User: The target is a DUF4258 domain-containing protein from Streptomycetaceae.

Target sequence: MSEVPLEEAEPARKAFGDLTEGERDAVREALAVIARDPTAGREIPGWRPPSVEYTYTTPLARDSAEAITVVYTHTPGMGVTVVYYFRDPQVVD

Starting nanobody, numbered sequentially along the chain: QLQLVESGGGLVQAGGSMRLSCAASRNTINAVRGWHRQAPGKQRELVAKILVGITDYADSVKGRFTISRDNTKNTVYLQMNSLKVEDTAVYYCFALDLRTLREYWGQGTQVTVSS

Predicted starting complex, target first:
């Protein structure tokens, strides 16, 4: 198994529904990366062990020119929980 | 830059209640908000944090403290019930901007719980 379990919290599910189709596609690709390597994101300080919190920002979506930042928690040995998504027009990789 | 202003601290008897407020100078919707505390001789510890309705609490305060957020006022509240002497500390509000990962801190407010 090369991927860890990934779940979405309610705020993430609601935010996902407000995305455009291009934004959803960008997020789906990001979630695949995260599931294969939960440490791919930028670590958020101030979490409580054993969980670690991260952000991961998508490329610009094809239909809105927005990057989407994924906020997630990784608990080593357990999996990933996606907490939220937000549009960040000032952050582009 | 972002400024945070705490209010609501002071002296309270054990078993009592107190509400802390932390107003932000601008919109913080894409930020983690919360509170740390530091008691004399101890390291600063997370008390509570909130992001878009998802909350996390230190084990020592679960069931007694409640964090909430009023986005129209850019303000986060910490309701502290059933206070104990060991809750005595300087309480610092914080904001963590999820776009830049910059942390912003208030100057702190003293909470003193007397027996």

Reply: All structures and binding effects here are inferred by computation, not measured.

User: Would a design with binder swaps N30Y and R99N improve on the starting nanobody?

Reply: No, it is a predicted setback. In the starting binder, N30 in CDR1 rests on target F86. R99 in CDR3 touches F86 too, forms a salt bridge with target D88 and hydrogen bonds to the backbone of target R87. The variant has no reliable modelled pose, so contacts cannot explain the loss, and neither swap can be singled out. The start remains the working design.

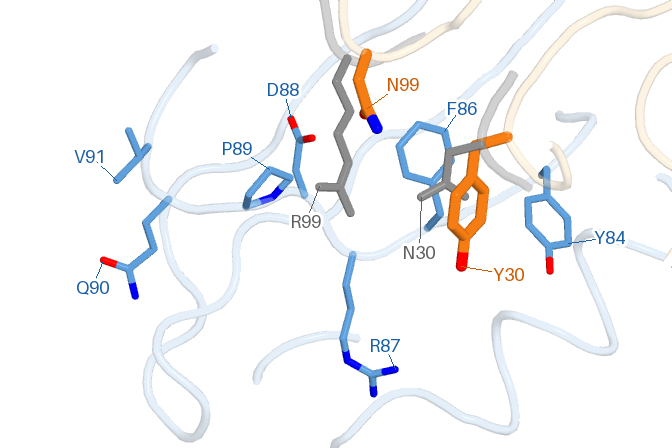
R99N and N30Y, with old side chains in gray, new ones in orange and target residues, including F86, R87 and D88, in blue. Each close-up shows one of several predicted models, with close polar atoms joined by dashes; only those that persist from model to model count as bonds in the text.

User: Is R99S alone likely to reinforce the interaction?

Reply: Yes, it is predicted to. Serine gives up the salt bridge but hydrogen bonds to target D88, touches target Q90 and makes a backbone hydrogen bond to target R42. A small polar residue may fit between these loops more comfortably than arginine. R99S joins the working design.

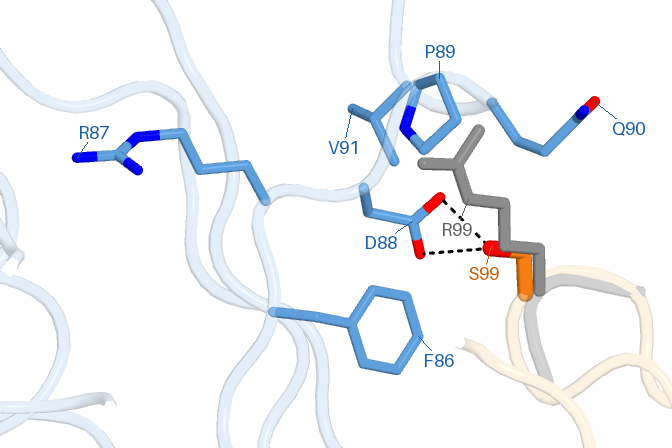
R99S beside target F86, R87, D88 and Q90.

User: Is the L96I version a better binder than the working design?

Reply: Yes, it is computed to be better. Both side chains at this CDR3 position lie against target I44 and P45, but binder L101 now also reaches I44, and binder E103 meets P45. Isoleucine branches closer to the backbone, which may settle the loop against this nonpolar patch. L96I is carried forward.

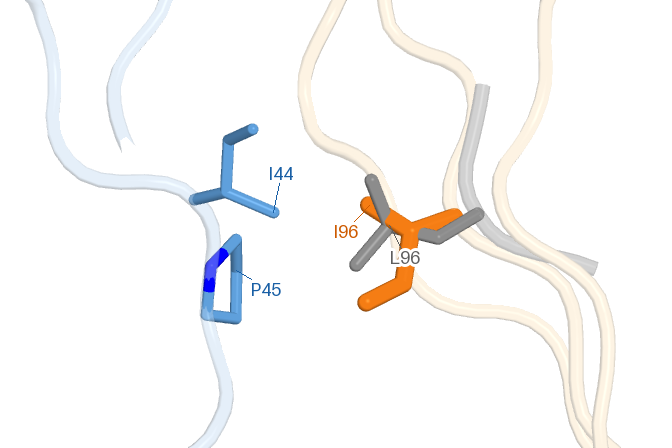
L96I with target I44 and P45.

User: Will the target be bound less tightly after D56I?

Reply: No, about equally tightly, by prediction. Binder D56 in CDR2 forms a salt bridge with target R48, whereas isoleucine only grazes target R48 and E53. Binder L51 gains contact with target E53 and V71, perhaps offsetting the lost charge pair. The working design keeps D56.

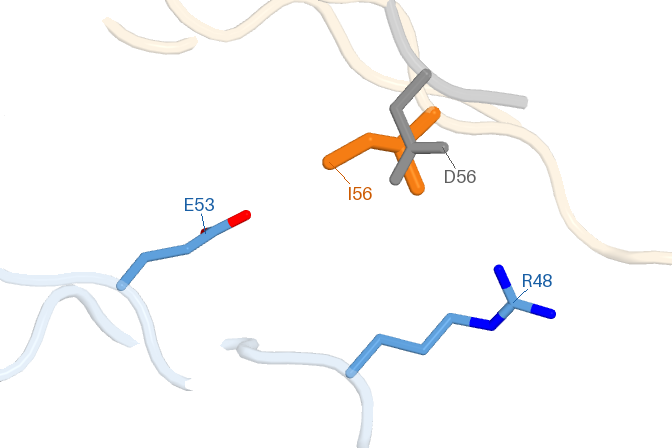
D56I near target R48 and E53.

User: Does L101V leave binding better or worse?

Reply: Worse, in the predictions. Binder L101 in CDR3 lies against target R42 and I44. Valine keeps R42 but trades I44 for target P45, suggesting that the shorter side chain cannot fill the same space. L101 stays.

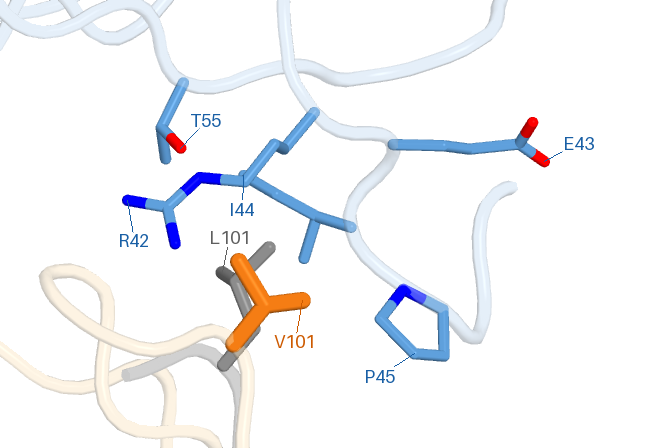
L101V alongside target R42, I44 and P45.

User: What does L101Q do to binding?

Reply: Predicted binding becomes weaker. Glutamine keeps leucine's contacts with target R42 and I44, and adds hydrogen bonds to target T55 and the R42 backbone. Those bonds may not repay the cost of taking an amide out of water. Together with valine, this suggests that both reach and nonpolar character matter, and leucine is retained.

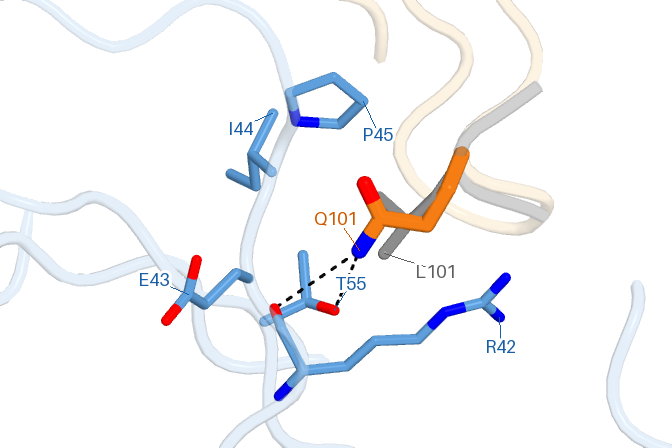
L101Q with target R42, I44 and T55.

User: Would a design with D56S and L98V improve on the working design?

Reply: No, the computed result is a setback. Binder S56 loses the salt bridge to target R48 and finds no lasting partner. In CDR3, L98 sits against target I44, T55 and F86; valine touches target V71 and F86 and makes a backbone hydrogen bond to T55, but misses I44. Binder I96 loses I44 as well, although binder L46 and L51 gain contacts elsewhere. Since D56I loses the same salt bridge at no apparent cost, L98V is the likelier cause, but it is not isolated. Neither swap is kept.

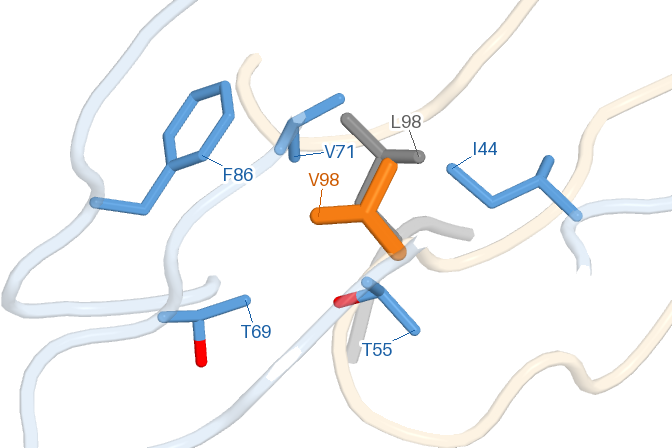
L98V among target I44, T55, V71 and F86.

User: Is S99W likely to strengthen the interaction?

Reply: No, it is expected to undermine it. Tryptophan leans on target D88 but loses serine's hydrogen bond to it, along with the backbone bond to target R42. The bulky ring seems a poor substitute for those polar links, so S99 remains.

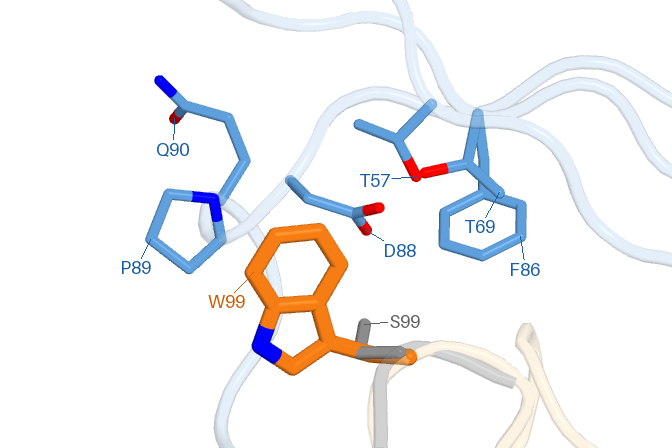
S99W near target F86, D88 and P89.

User: Does V52E make a better binder than the working design?

Reply: No, they are predicted to be on par. Binder V52 in CDR2 touches target P11 and Y84, while glutamate keeps only Y84. Its carbon stem may supply enough packing while the charge stays in water. The swap is not adopted.

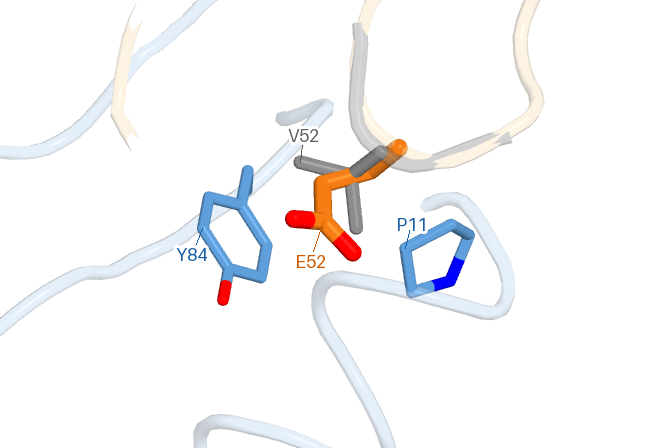
V52E beside target P11 and Y84.

User: Will E103V loosen the hold on the target?

Reply: No, the modelled hold is about as tight. Glutamate and valine both touch target P45 from this CDR3 position, so the charge appears dispensable. Binder S99 picks up a contact with target Q90 without evident benefit. The working design is unchanged.

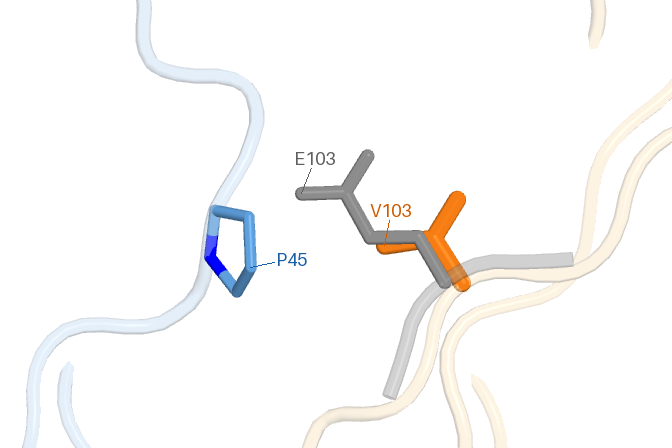
E103V next to target P45.

User: Tell me whether L98A binds better or worse than the working design.

Reply: Far worse, by prediction. Alanine still touches target F86 and makes a backbone hydrogen bond to target T55, but loses leucine's packing against target I44 and T55. The binder shifts, and its D56 loses the salt bridge to target R48. New contacts from binder L51, D56 and L101 apparently cannot make up for the missing nonpolar bulk. L98 stays.

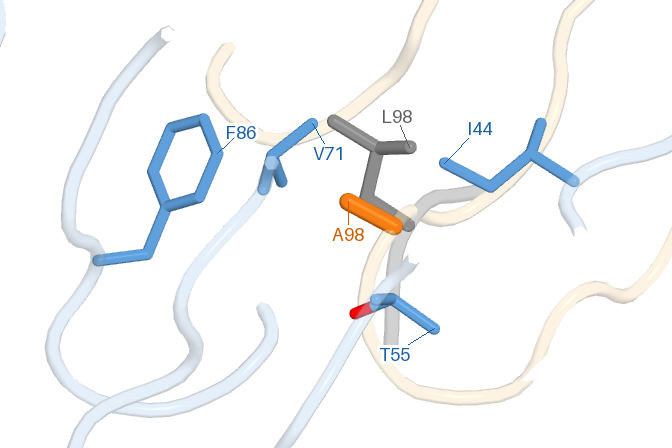
L98A with target I44, T55, V71 and F86.

User: What consequence does L98Y have?

Reply: Computed binding becomes much weaker. This design cannot be placed on the target with confidence, so there are no new contacts to interpret. Tyrosine may be too large or too polar for the space leucine occupies between target I44, T55 and F86. The swap is dropped.

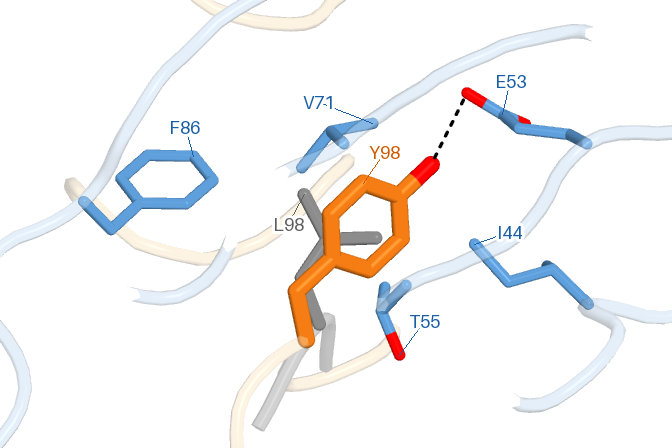
L98Y among target I44, E53, T55 and F86.

User: Would moving to the L98S design be an improvement?

Reply: No, it is a large predicted setback. Like alanine, serine touches target F86 and bonds through the backbone to target T55, but falls short of target I44. Binder S99 also loses its hydrogen bond to target D88, despite new packing elsewhere. Leucine's size and nonpolar shape seem to be what this site suits, and it is kept.

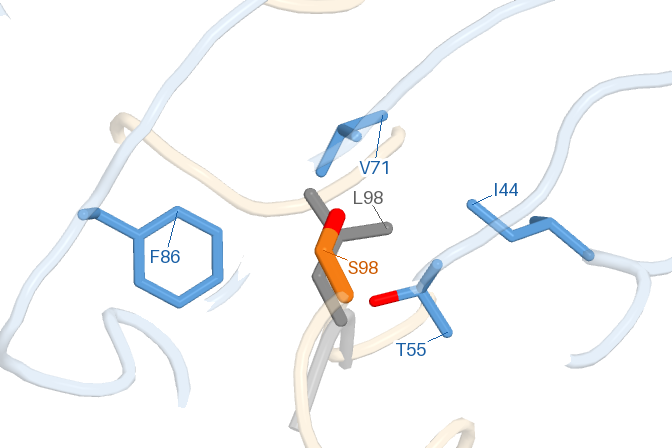
L98S beside target I44, T55, V71 and F86.

User: Is the interaction likely to be reinforced by S99Y?

Reply: No, the predictions have it weakened. Tyrosine preserves the backbone hydrogen bond to target R42 and rests on target P89, but loses the bond to target D88. Its hydroxyl probably lies too far out to stand in for serine's. S99 is retained.

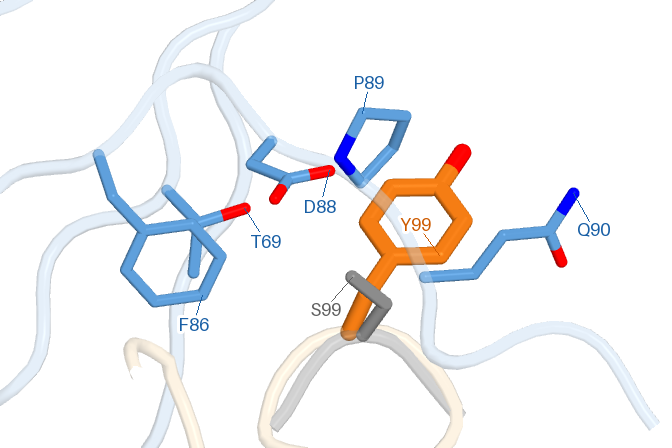
S99Y near target D88, P89 and Q90.

User: Is the S99D version the better binder?

Reply: No, it is predicted to be a far poorer one. Aspartate keeps the backbone bond to target R42 and touches target F86 and P89, but puts a negative charge beside target D88, where serine offers a hydrogen bond. Repulsion plausibly explains why it fares worse than the aromatic swaps. Serine stays.

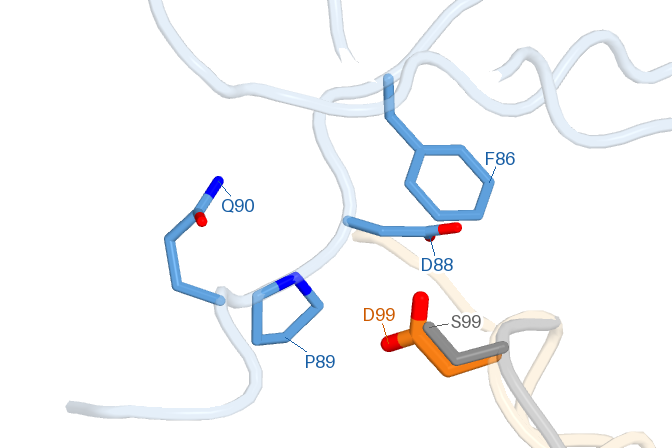
S99D with target F86, D88 and P89.

User: Will the target be held less tightly after N30F?

Reply: Yes, less tightly, as modelled. Binder N30 touches target F86, and phenylalanine reaches both F86 and target Y84. The contacts do not explain the loss, a reminder that touching more of the target need not help. The working design keeps N30.

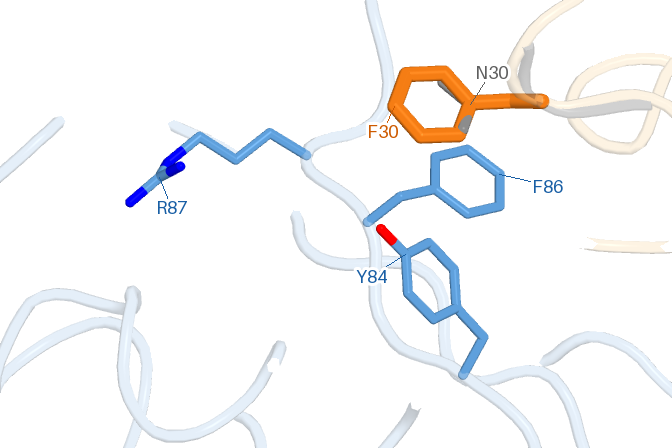
N30F alongside target Y84, F86 and R87.

User: Is binding better or worse with S99A?

Reply: Predicted binding is worse. Alanine keeps the backbone bond to target R42 but cannot hydrogen bond to target D88. Since only the hydroxyl is removed, serine's advantage appears to involve that bond as well as small size. S99 remains.

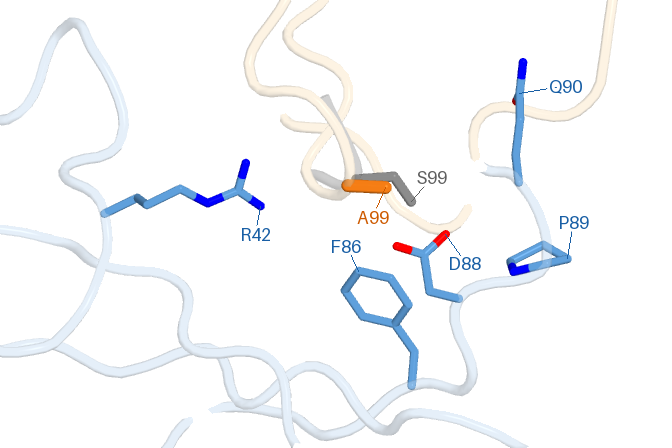
S99A near target R42, D88 and P89.

User: What effect do V32I and E103T have together?

Reply: Binding is predicted to become stronger. Binder V32 in CDR1 has no consistent target contact, whereas the longer isoleucine reaches target I44. Binder T103 only brushes target P45, which glutamate rests against, and binder D56 now lies near the like charge of target E53. Extra nonpolar packing on I44 is a plausible reason for the gain, but neither swap is tested alone. Both are carried forward.

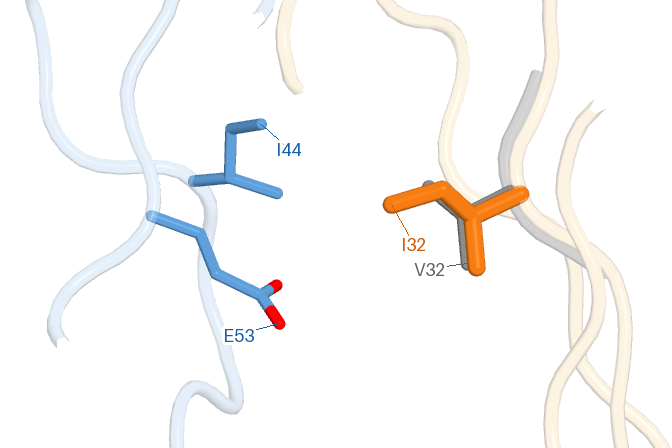
V32I with target I44 and E53.

User: Which design ranks best overall, and what does this target want from a binder?

Reply: The best design carries V32I, L96I, R99S and E103T. It is predicted to bind far better than the start, with a confidently modelled interface.

Its sequence is: QLQLVESGGGLVQAGGSMRLSCAASRNTINAIRGWHRQAPGKQRELVAKILVGITDYADSVKGRFTISRDNTKNTVYLQMNSLKVEDTAVYYCFAIDLSTLRTYWGQGTQVTVSS

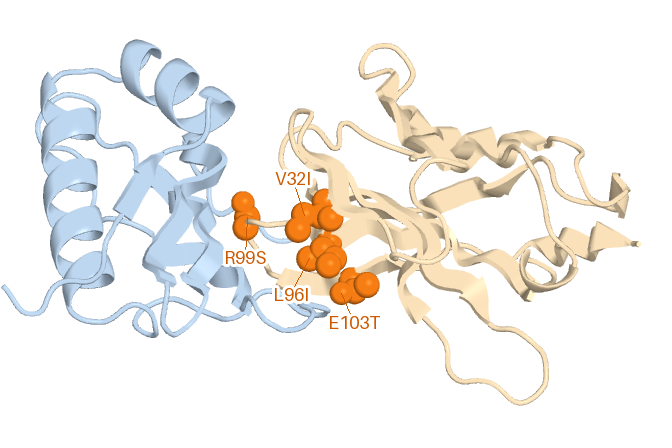
The whole final complex, with the target in pale blue, the binder in pale orange and side chains that differ from the start as orange spheres.

The predictions favor an aliphatic cluster around target I44, made of binder I32, I96, L98 and L101. L98, which also meets target T55, V71 and F86, looks especially demanding: alanine, serine and tyrosine all cost heavily. Isoleucine is preferred to leucine at binder position 96, and leucine to valine or glutamine at 101. I32 is supported only in combination with T103.

At binder position 99, they favor a small hydrogen bond donor facing target D88. Serine outranks arginine, alanine, tryptophan and tyrosine, and aspartate is the swap most to avoid there. At binder position 30, asparagine is preferred to phenylalanine.

Around this core, binder V52 and I54 cover target P11, V83 and Y84, while binder R26, K49 and D56 form modelled salt bridges with target D93, E53 and R48, respectively. R26, K49 and I54 are never varied, and the single swaps at 52, 56 and 103 change little. Overall, the predictions favor closely fitted nonpolar side chains around target I44 and a serine beside target D88, with no large rings or nearby negative charge at binder position 99.